# Design review: a nanobody against a bacterial YdhG-like domain

This site on a bacterial YdhG-like domain-containing protein poses a mixed chemical problem. Its helices place glutamates among nonpolar side chains, and the adjoining loops present lysines and exposed backbone. A binder has to cover the greasy surface without stranding the polar groups away from water.

Target sequence: MELTSDSKVDEVFKSYPKEVKQQMLHLRKLVLKTASEIEDLEILEETLKWGEPSYVTKHGSTLRMDWKQKNPEQYAMYFKCTSKLVETFKVVFKDKFNFEKSRAILFNLDEKIPETELKECITMALTYHKIKQLPLLGT

Starting nanobody: QLQLVESGGGLVQAGGSMRLSCAASRNVDLYRVGWHRQAPGKQRELVAKIFYDAIIYADSVKGRFTISRDNTKNTVYLQMNSLKVEDTAVYYCAATEGILSTPYWGQGTQVTVSS

A model of the two together, with the target as the first chain:
Amino acid sequence: MELTSDSKVDEVFKSYPKEVKQQMLHLRKLVLKTASEIEDLEILEETLKWGEPSYVTKHGSTLRMDWKQKNPEQYAMYFKCTSKLVETFKVVFKDKFNFEKSRAILFNLDEKIPETELKECITMALTYHKIKQLPLLGT
Amino acid sequence: QLQLVESGGGLVQAGGSMRLSCAASRNVDLYRVGWHRQAPGKQRELVAKIFYDAIIYADSVKGRFTISRDNTKNTVYLQMNSLKVEDTAVYYCAATEGILSTPYWGQGTQVTVSS
Repeated sequence: MELTSDSKVDEVFKSYPKEVKQQMLHLRKLVLKTASEIEDLEILEETLKWGEPSYVTKHGSTLRMDWKQKNPEQYAMYFKCTSKLVETFKVVFKDKFNFEKSRAILFNLDEKIPETELKECITMALTYHKIKQLPLLGT
Repeated sequence: QLQLVESGGGLVQAGGSMRLSCAASRNVDLYRVGWHRQAPGKQRELVAKIFYDAIIYADSVKGRFTISRDNTKNTVYLQMNSLKVEDTAVYYCAATEGILSTPYWGQGTQVTVSS
């Protein structure tokens, strides 16, 4: 896997408040590690969309992450709301995550992330167009 | 390597019930585990699959078959009710570690439904 990263992405991660910076860097690490484990994924683009760290692949749906000062005790991973992604996550993972509508997985600052389950969600996003026709995205 | 062993097959009258078991050689909580079947002269087809809280059934078995799992025994079950002659097949357990990964297969168990 080849990583192409916009240099401004590092500055966004550096700009997060101290109390959430480690959590945001952990999400970044999980996305990068998950992408490296996907067979036939050639290029991962790490960029900014609307100021948010964003992850783009040839056959995926764009995955984003951010922390907002308006909700300082939460951070989130965002998915395209018109995709089947969050709706599928709700069926498969129910109580493993807190969801916002059909667009996000929400995390509290002090919670331990279910990493195995989150890596499944990241994989589904980064391969979305290869699996979107499968029942429950191939689960 | 993961090993899967099916059991519980045999001869049953139409309208009867039977339960198949798939015993795994190690924990399969993180696997997609399911049952497939192959009738003589036909292609192998999905019957039921379970992963976390997600369950999928083939249309031909909905309402009659139930898949379940017992994580303490590393075992997945297929409860088959209201059996029909058309359900006659070799039933295979399959487990897949990832969405696009090649499945591990059991050796199969014969189910024969007599009229």

Nothing here is measured: the structures are predicted, and each effect on binding is a computed judgment of the modelled interface. Numbering runs sequentially along each chain and follows no antibody scheme. Each step changes the nanobody and is compared with the working design, the best variant so far. Changes carry forward only where stated.

## Step 1: Ile99→His

Ile99, in CDR3, rests against target Met124, Ile131 and Gly138. Histidine here is predicted to be severely damaging. No reliable binding pose emerges, probably because a polar ring suits this largely nonpolar patch poorly.

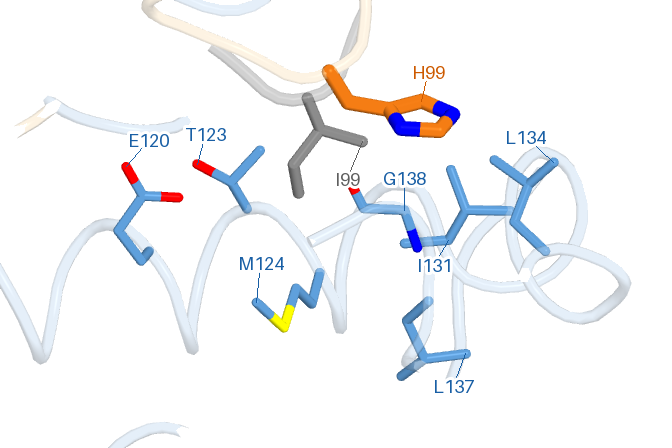
Ile99→His laid onto the earlier pose near target Met124, Ile131 and Gly138, with the old side chain gray, the new one orange and target residues blue. Here and below, any dashes link polar atoms that lie close in one sampled model; the text goes by what most predictions agree on, which may be fewer bonds.

## Step 2: Leu30→Val, Tyr52→Leu, Ala54→Thr, Ile99→Leu

Leu30 in CDR1 touches target Thr116. In CDR2, Tyr52 lies against target Val92 and Phe93 and hydrogen-bonds to Glu117, while binder Ala54 also meets Val92. Ile99 covers the target's Met124 patch. Together the changes are predicted to be deleterious. The pose is uncertain, and losing the tyrosine's ring and hydroxyl is one plausible cause.

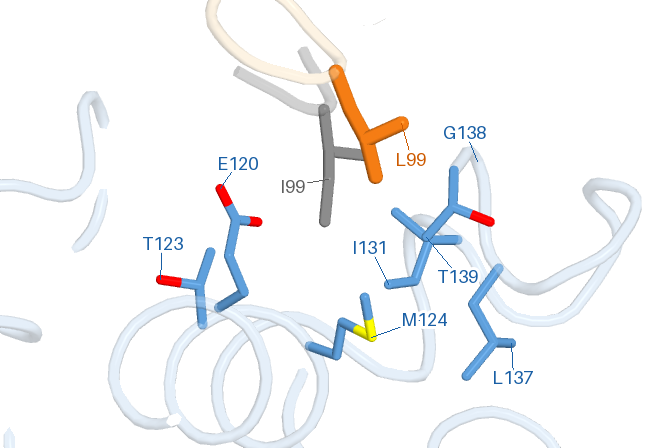
Ile99→Leu laid onto the earlier pose, beside target Met124, Ile131 and Gly138.

## Step 3: Asp53→Ala

Asp53, in CDR2, makes a backbone-to-backbone hydrogen bond with target Val92 and leans on Lys94. Alanine is predicted to stabilize the complex greatly, and it enters the working design.

Both interactions persist, so the contacts do not explain the gain. Possibly the carboxylate, which forms no salt bridge with the lysine, pays for shedding water and earns little in return.

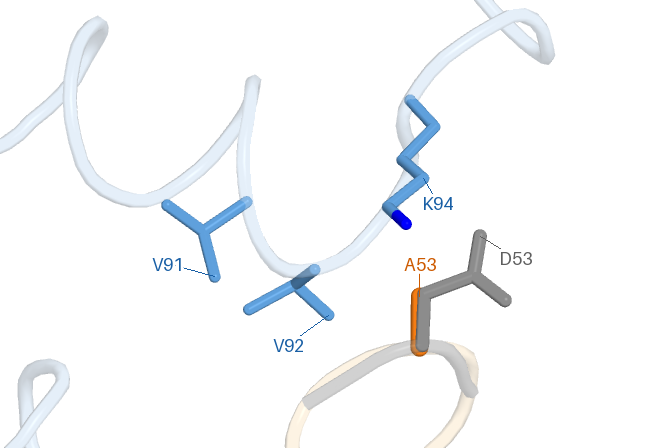
Asp53→Ala beside target Val91, Val92 and Lys94.

## Step 4: Arg32→His, Lys49→His, Tyr52→Met, Ala53→Arg

Arg32, in CDR1, forms a salt bridge with target Glu120, hydrogen-bonds to the Gly138 backbone and touches Thr139. Lys49, in CDR2, also meets target Thr139. Tyr52 now reaches target Lys96 as well as its earlier partners, and Ala53 holds the backbone bond to target Val92.

This set is predicted to be strongly destabilizing. The nanobody has no dependable placement, which may reflect lost partners for the target's glutamates, though no single change can be blamed.

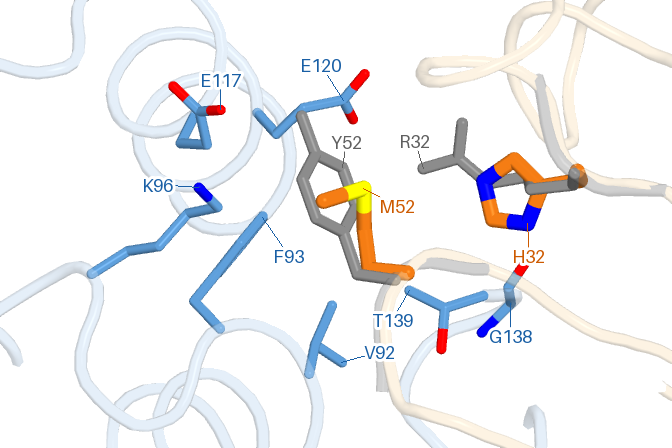
Tyr52→Met and Arg32→His laid onto the earlier pose, near target Phe93, Glu117 and Glu120.

## Step 5: Gly98→Lys

Gly98, in CDR3, has no consistent contact with the target. Lysine is predicted to be beneficial and is kept. It only grazes target Glu37, so the gain may come from loose electrostatic attraction or from a loop that is less flexible without glycine.

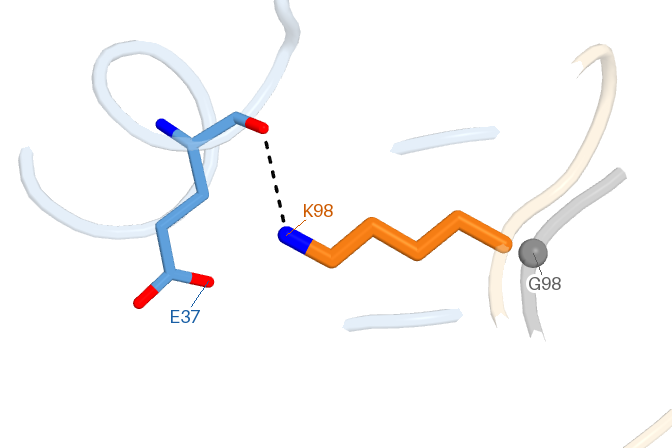
Gly98→Lys with target Glu37.

## Step 6: Val28→Ile, Leu30→Thr, Thr96→Gln, Ile99→Leu

Binder Val28 and Thr96 make no lasting target contact. Leu30 touches target Thr116, and Ile99 at this stage meets target Ile131 and Gly138. The combination is predicted to be advantageous, and all four changes join the working design.

Ile28 and Gln96 still lack steady contacts, and Thr30 keeps target Thr116. Leu99 retains the isoleucine's partners and adds target Thr123 and Met124. That broader packing is a likely contributor, but it is not tested alone.

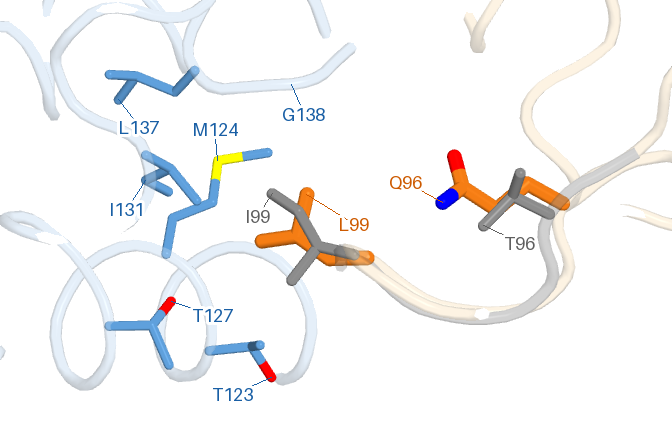
Ile99→Leu and Thr96→Gln with target Thr123, Met124, Ile131 and Gly138.

## Step 7: Phe51→Asn

Phe51, in CDR2, sits against target Val92, Glu120 and Thr139. Asparagine is predicted to be highly deleterious. The model settles on no convincing pose, suggesting that a small amide cannot replace a ring that spans the target's helices and tail.

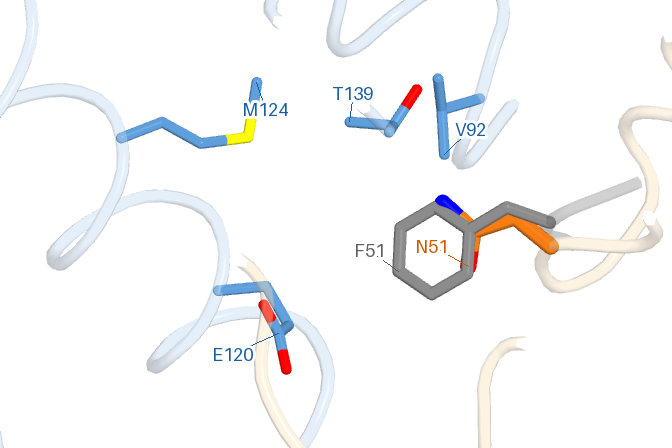
Phe51→Asn among target Val92, Glu120, Met124 and Thr139.

## Step 8: Lys49→Leu

Lys49 now hydrogen-bonds to the backbone of target Gly138 and Thr139 and rests on the latter. Leucine is predicted to destabilize the complex.

It touches target Leu136 and Thr139, but its side chain cannot donate hydrogen bonds. Other packing shifts too: binder Ala54 gains target Val91 and Leu136, while Thr30 loses target Thr116 and Phe51 loses target Thr139. The new nonpolar contact apparently fails to repay these losses.

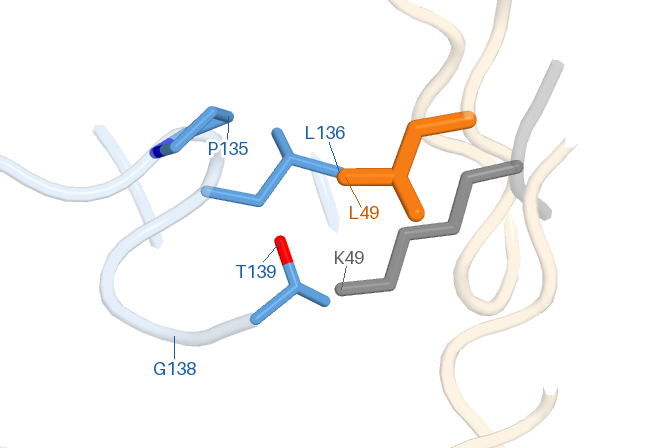
Lys49→Leu beside target Pro135, Leu136, Gly138 and Thr139.

## Step 9: Arg32→Ser

Arg32 links target Glu120 to the tail residues Gly138 and Thr139. Shortening it to serine is predicted to be damaging. Ser32 merely brushes target Thr139, and the missing salt bridge and backbone hydrogen bond probably account for the decline.

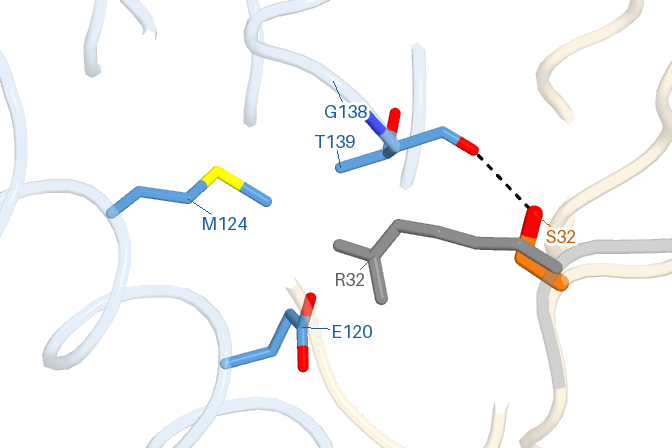
Arg32→Ser with target Glu120, Gly138 and Thr139.

## Step 10: Thr30→Leu, Tyr52→Gly, Gln96→Ile, Leu99→Ile

Thr30 touches target Thr116, Tyr52 covers target Val92, Phe93, Lys96 and Glu117, and Leu99 occupies the target's Met124 patch. Binder Gln96 has no regular partner. The prediction is a large destabilization, with no trustworthy pose. Positions 30 and 99 simply regain their starting residues, so removing the tyrosine side chain is the leading suspect, though an unproven one.

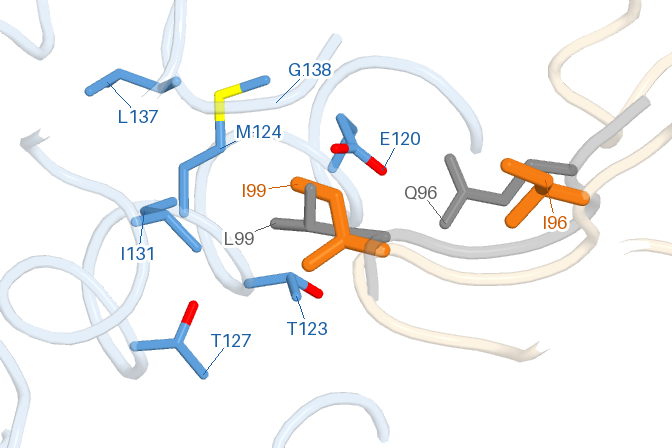
Leu99→Ile and Gln96→Ile near target Thr123, Met124 and Ile131.

## Step 11: Lys49→His, Ala54→Leu, Lys98→Asn, Leu99→Thr

Lys49 bonds to the backbone of the target's tail, and Ala54 touches target Val92 and Thr139. Lys98 skims target Glu37, while Leu99 lies on the Met124 patch. These changes are predicted to be deleterious.

His49 keeps the hydrogen bond to target Thr139 but not Gly138, Leu54 adds target Leu136, and Asn98 has no stable contact. Thr99 hydrogen-bonds to the target's Gly138 backbone but gives up Thr123 and Met124. Elsewhere, binder Tyr52 comes to touch target Glu120, losing Lys96 and its hydrogen bond to Glu117. The scattered losses seem to outweigh the gains.

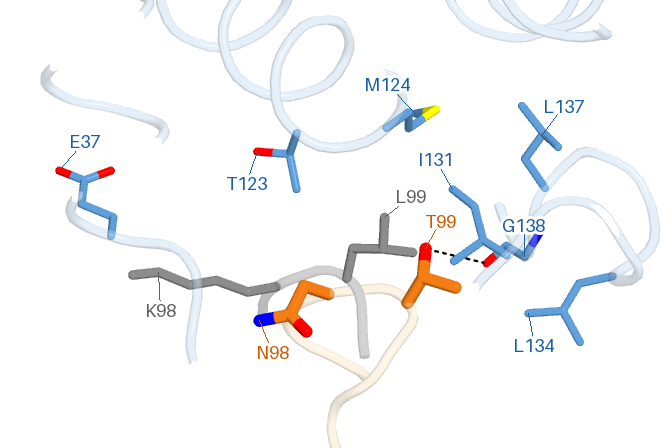
Leu99→Thr and Lys98→Asn with target Glu37, Met124, Ile131 and Gly138.

## Step 12: Phe51→Lys

The Phe51 ring contacts target Glu120 as well as Val92 and Thr139. Lysine in its place is predicted to be severely damaging, and no clear pose results. Taken with the asparagine result, this suggests that the position needs nonpolar bulk despite the neighboring acid.

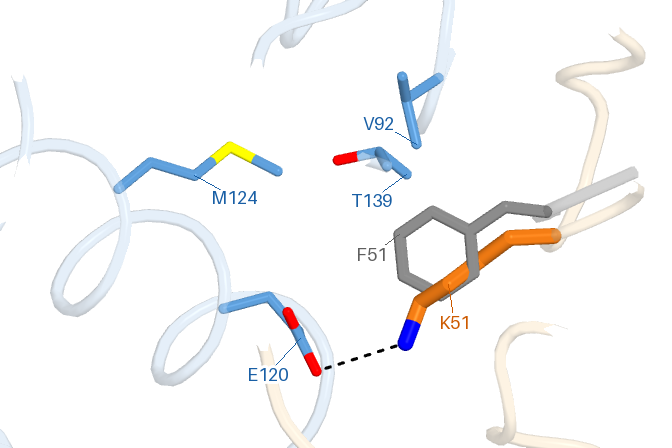
Phe51→Lys among target Val92, Glu120, Met124 and Thr139.

## Step 13: Arg32→Tyr, Phe51→Asn, Ala53→Val, Leu100→Val

Arg32 and Phe51 both engage target Glu120 and Thr139. Ala53 meets target Val92 and Lys94, and Leu100 in CDR3 touches target Ile131. The set is predicted to destabilize the complex sharply, leaving its geometry unresolved. Phe51→Asn is very costly alone and could suffice, so little can be inferred about either valine.

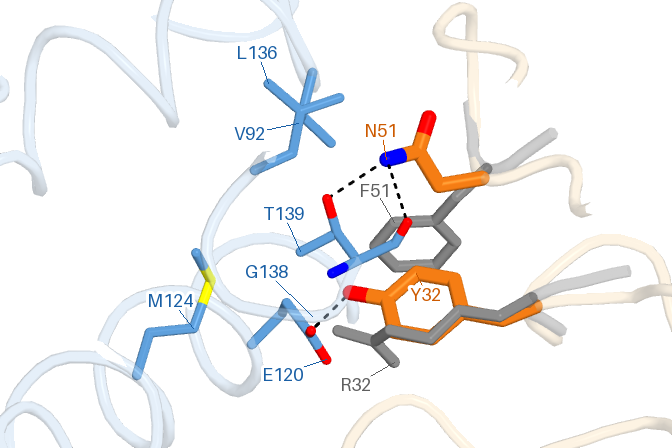
Arg32→Tyr and Phe51→Asn near target Val92, Glu120 and Thr139.

## Step 14: Arg32→Gly, Tyr52→His, Ala53→Gly, Leu99→Ile

Arg32 and Tyr52 pair with target Glu120 and Glu117, respectively. Ala53 bonds to the target's Val92 backbone, and Leu99 covers its Met124 patch. A strongly deleterious effect is predicted, without a credible pose. The salt bridge cannot survive, and the glycines may also loosen the loops, but these effects cannot be separated.

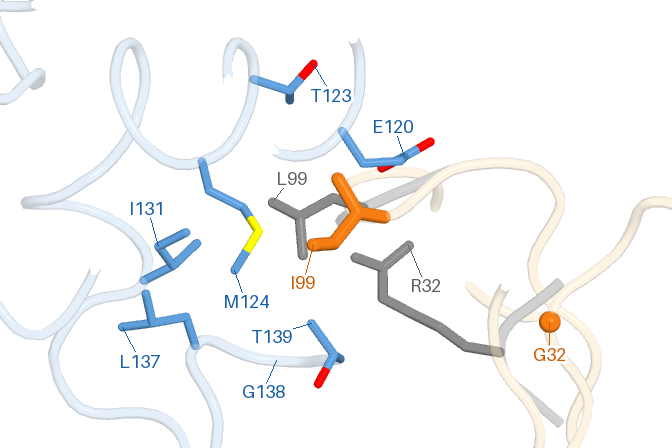
Leu99→Ile and Arg32→Gly with target Glu120, Met124 and Gly138.

## Step 15: Ala53→Gly, Ala54→Gly, Lys98→Gly, Leu99→Ile

Both alanines adjoin target Val92, Lys98 lightly contacts target Glu37, and Leu99 spans target Thr123, Met124, Ile131 and Gly138. The changes are predicted to be very damaging. No pose is well supported even though the arginine and aromatic rings remain, perhaps because the added glycines make the binding loops too mobile.

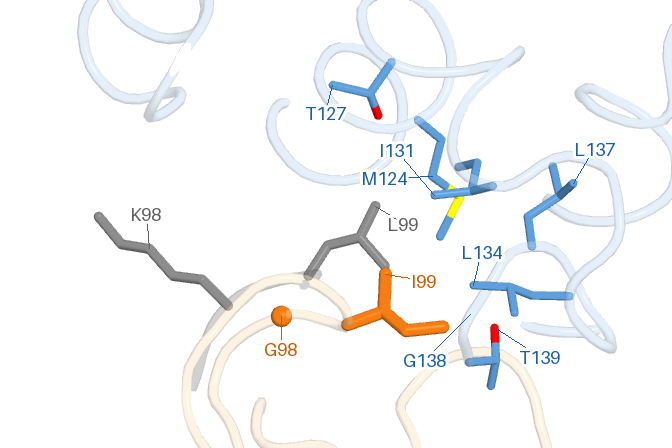
Leu99→Ile and Lys98→Gly laid onto the earlier pose, near target Met124, Thr127 and Ile131.

## Step 16: Arg32→Leu, Phe51→Ile, Ile56→Phe, Leu99→Phe

Arg32 and Phe51 share target Glu120, Ile56 in CDR2 rests on target Pro135 and Leu136, and Leu99 meets the target's Met124 patch. This nonpolar set is predicted to be highly destabilizing. The binding mode is uncertain, but an unpaired glutamate and poorly fitting side chains are both plausible causes.

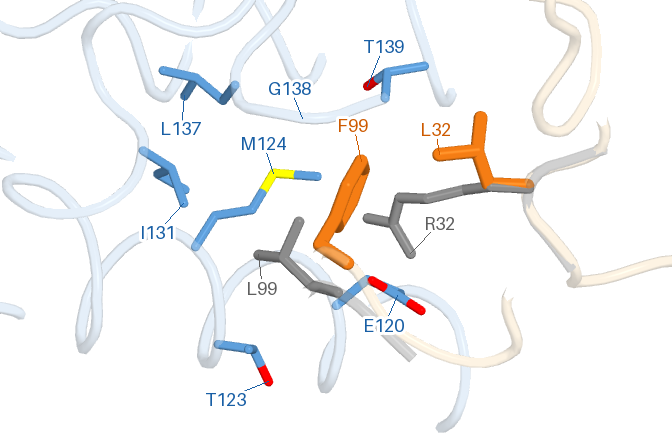
Leu99→Phe and Arg32→Leu laid onto the earlier pose, near target Glu120, Met124 and Ile131.

## Step 17: Arg32→Lys, Lys49→Ser, Tyr52→Phe, Leu99→Thr

Arg32, Lys49 and Tyr52 supply polar bonds to the target's glutamates and tail, and Leu99 lies across its Met124 patch. The group is predicted to be severely deleterious, with no reliable placement. Lys32 keeps the charge and Phe52 the ring, so lost hydrogen-bonding groups or reach may matter, as may the reduced packing at position 99.

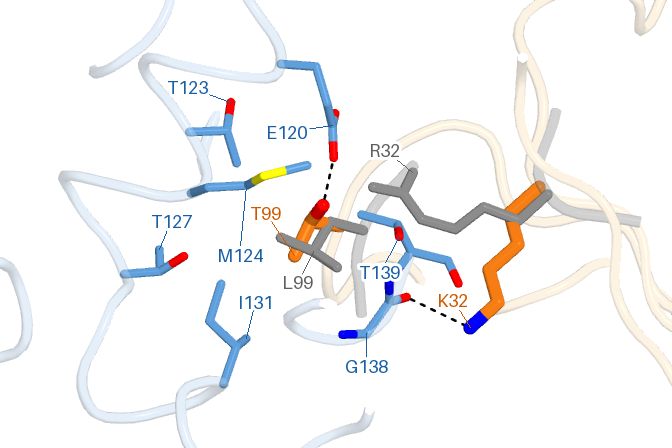
Leu99→Thr and Arg32→Lys with target Glu120, Thr123, Met124 and Gly138.

## The resulting design

The best design is the one from step 6, carrying Val28→Ile, Leu30→Thr, Asp53→Ala, Thr96→Gln, Gly98→Lys and Ile99→Leu. It is predicted to bind far better than the start, and its interface is modelled with confidence.

Final nanobody: QLQLVESGGGLVQAGGSMRLSCAASRNIDTYRVGWHRQAPGKQRELVAKIFYAAIIYADSVKGRFTISRDNTKNTVYLQMNSLKVEDTAVYYCAAQEKLLSTPYWGQGTQVTVSS

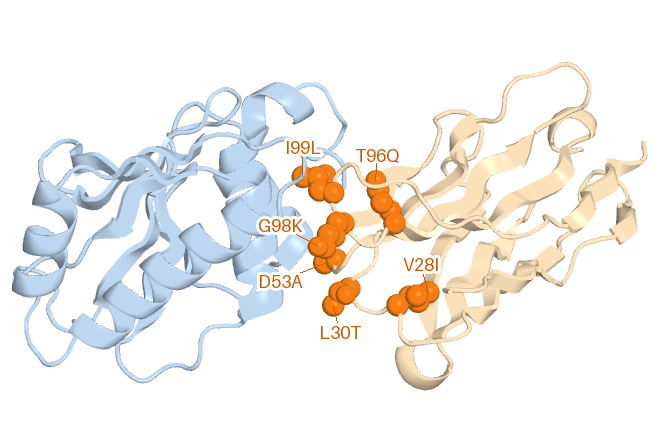
The whole final complex, with the target pale blue, the binder pale orange and side chains that differ from the start as orange spheres.

## What this target wants

The predictions favor a nonpolar center flanked by well-placed hydrogen-bond donors. Single changes give the clearest support for binder Phe51 against target Val92, Arg32 paired with target Glu120, and Lys49 reaching the backbone of the target's tail. They also favor alanine over aspartate at binder position 53, lysine over glycine at 98, and an aliphatic side chain over histidine at 99.

Grouped changes point more tentatively to binder Tyr52, whose ring and hydroxyl suit target Phe93 and Glu117, and to leucine at 99 for covering target Met124 and Ile131. Binder Ala54, Ile56 and Leu100 add nonpolar contact but are not tested individually.

The predictions argue against polar or charged residues at binder position 51, against trading the long basic side chains at 32 and 49 for short or greasy ones, and, less certainly, against adding several glycines to the binding loops.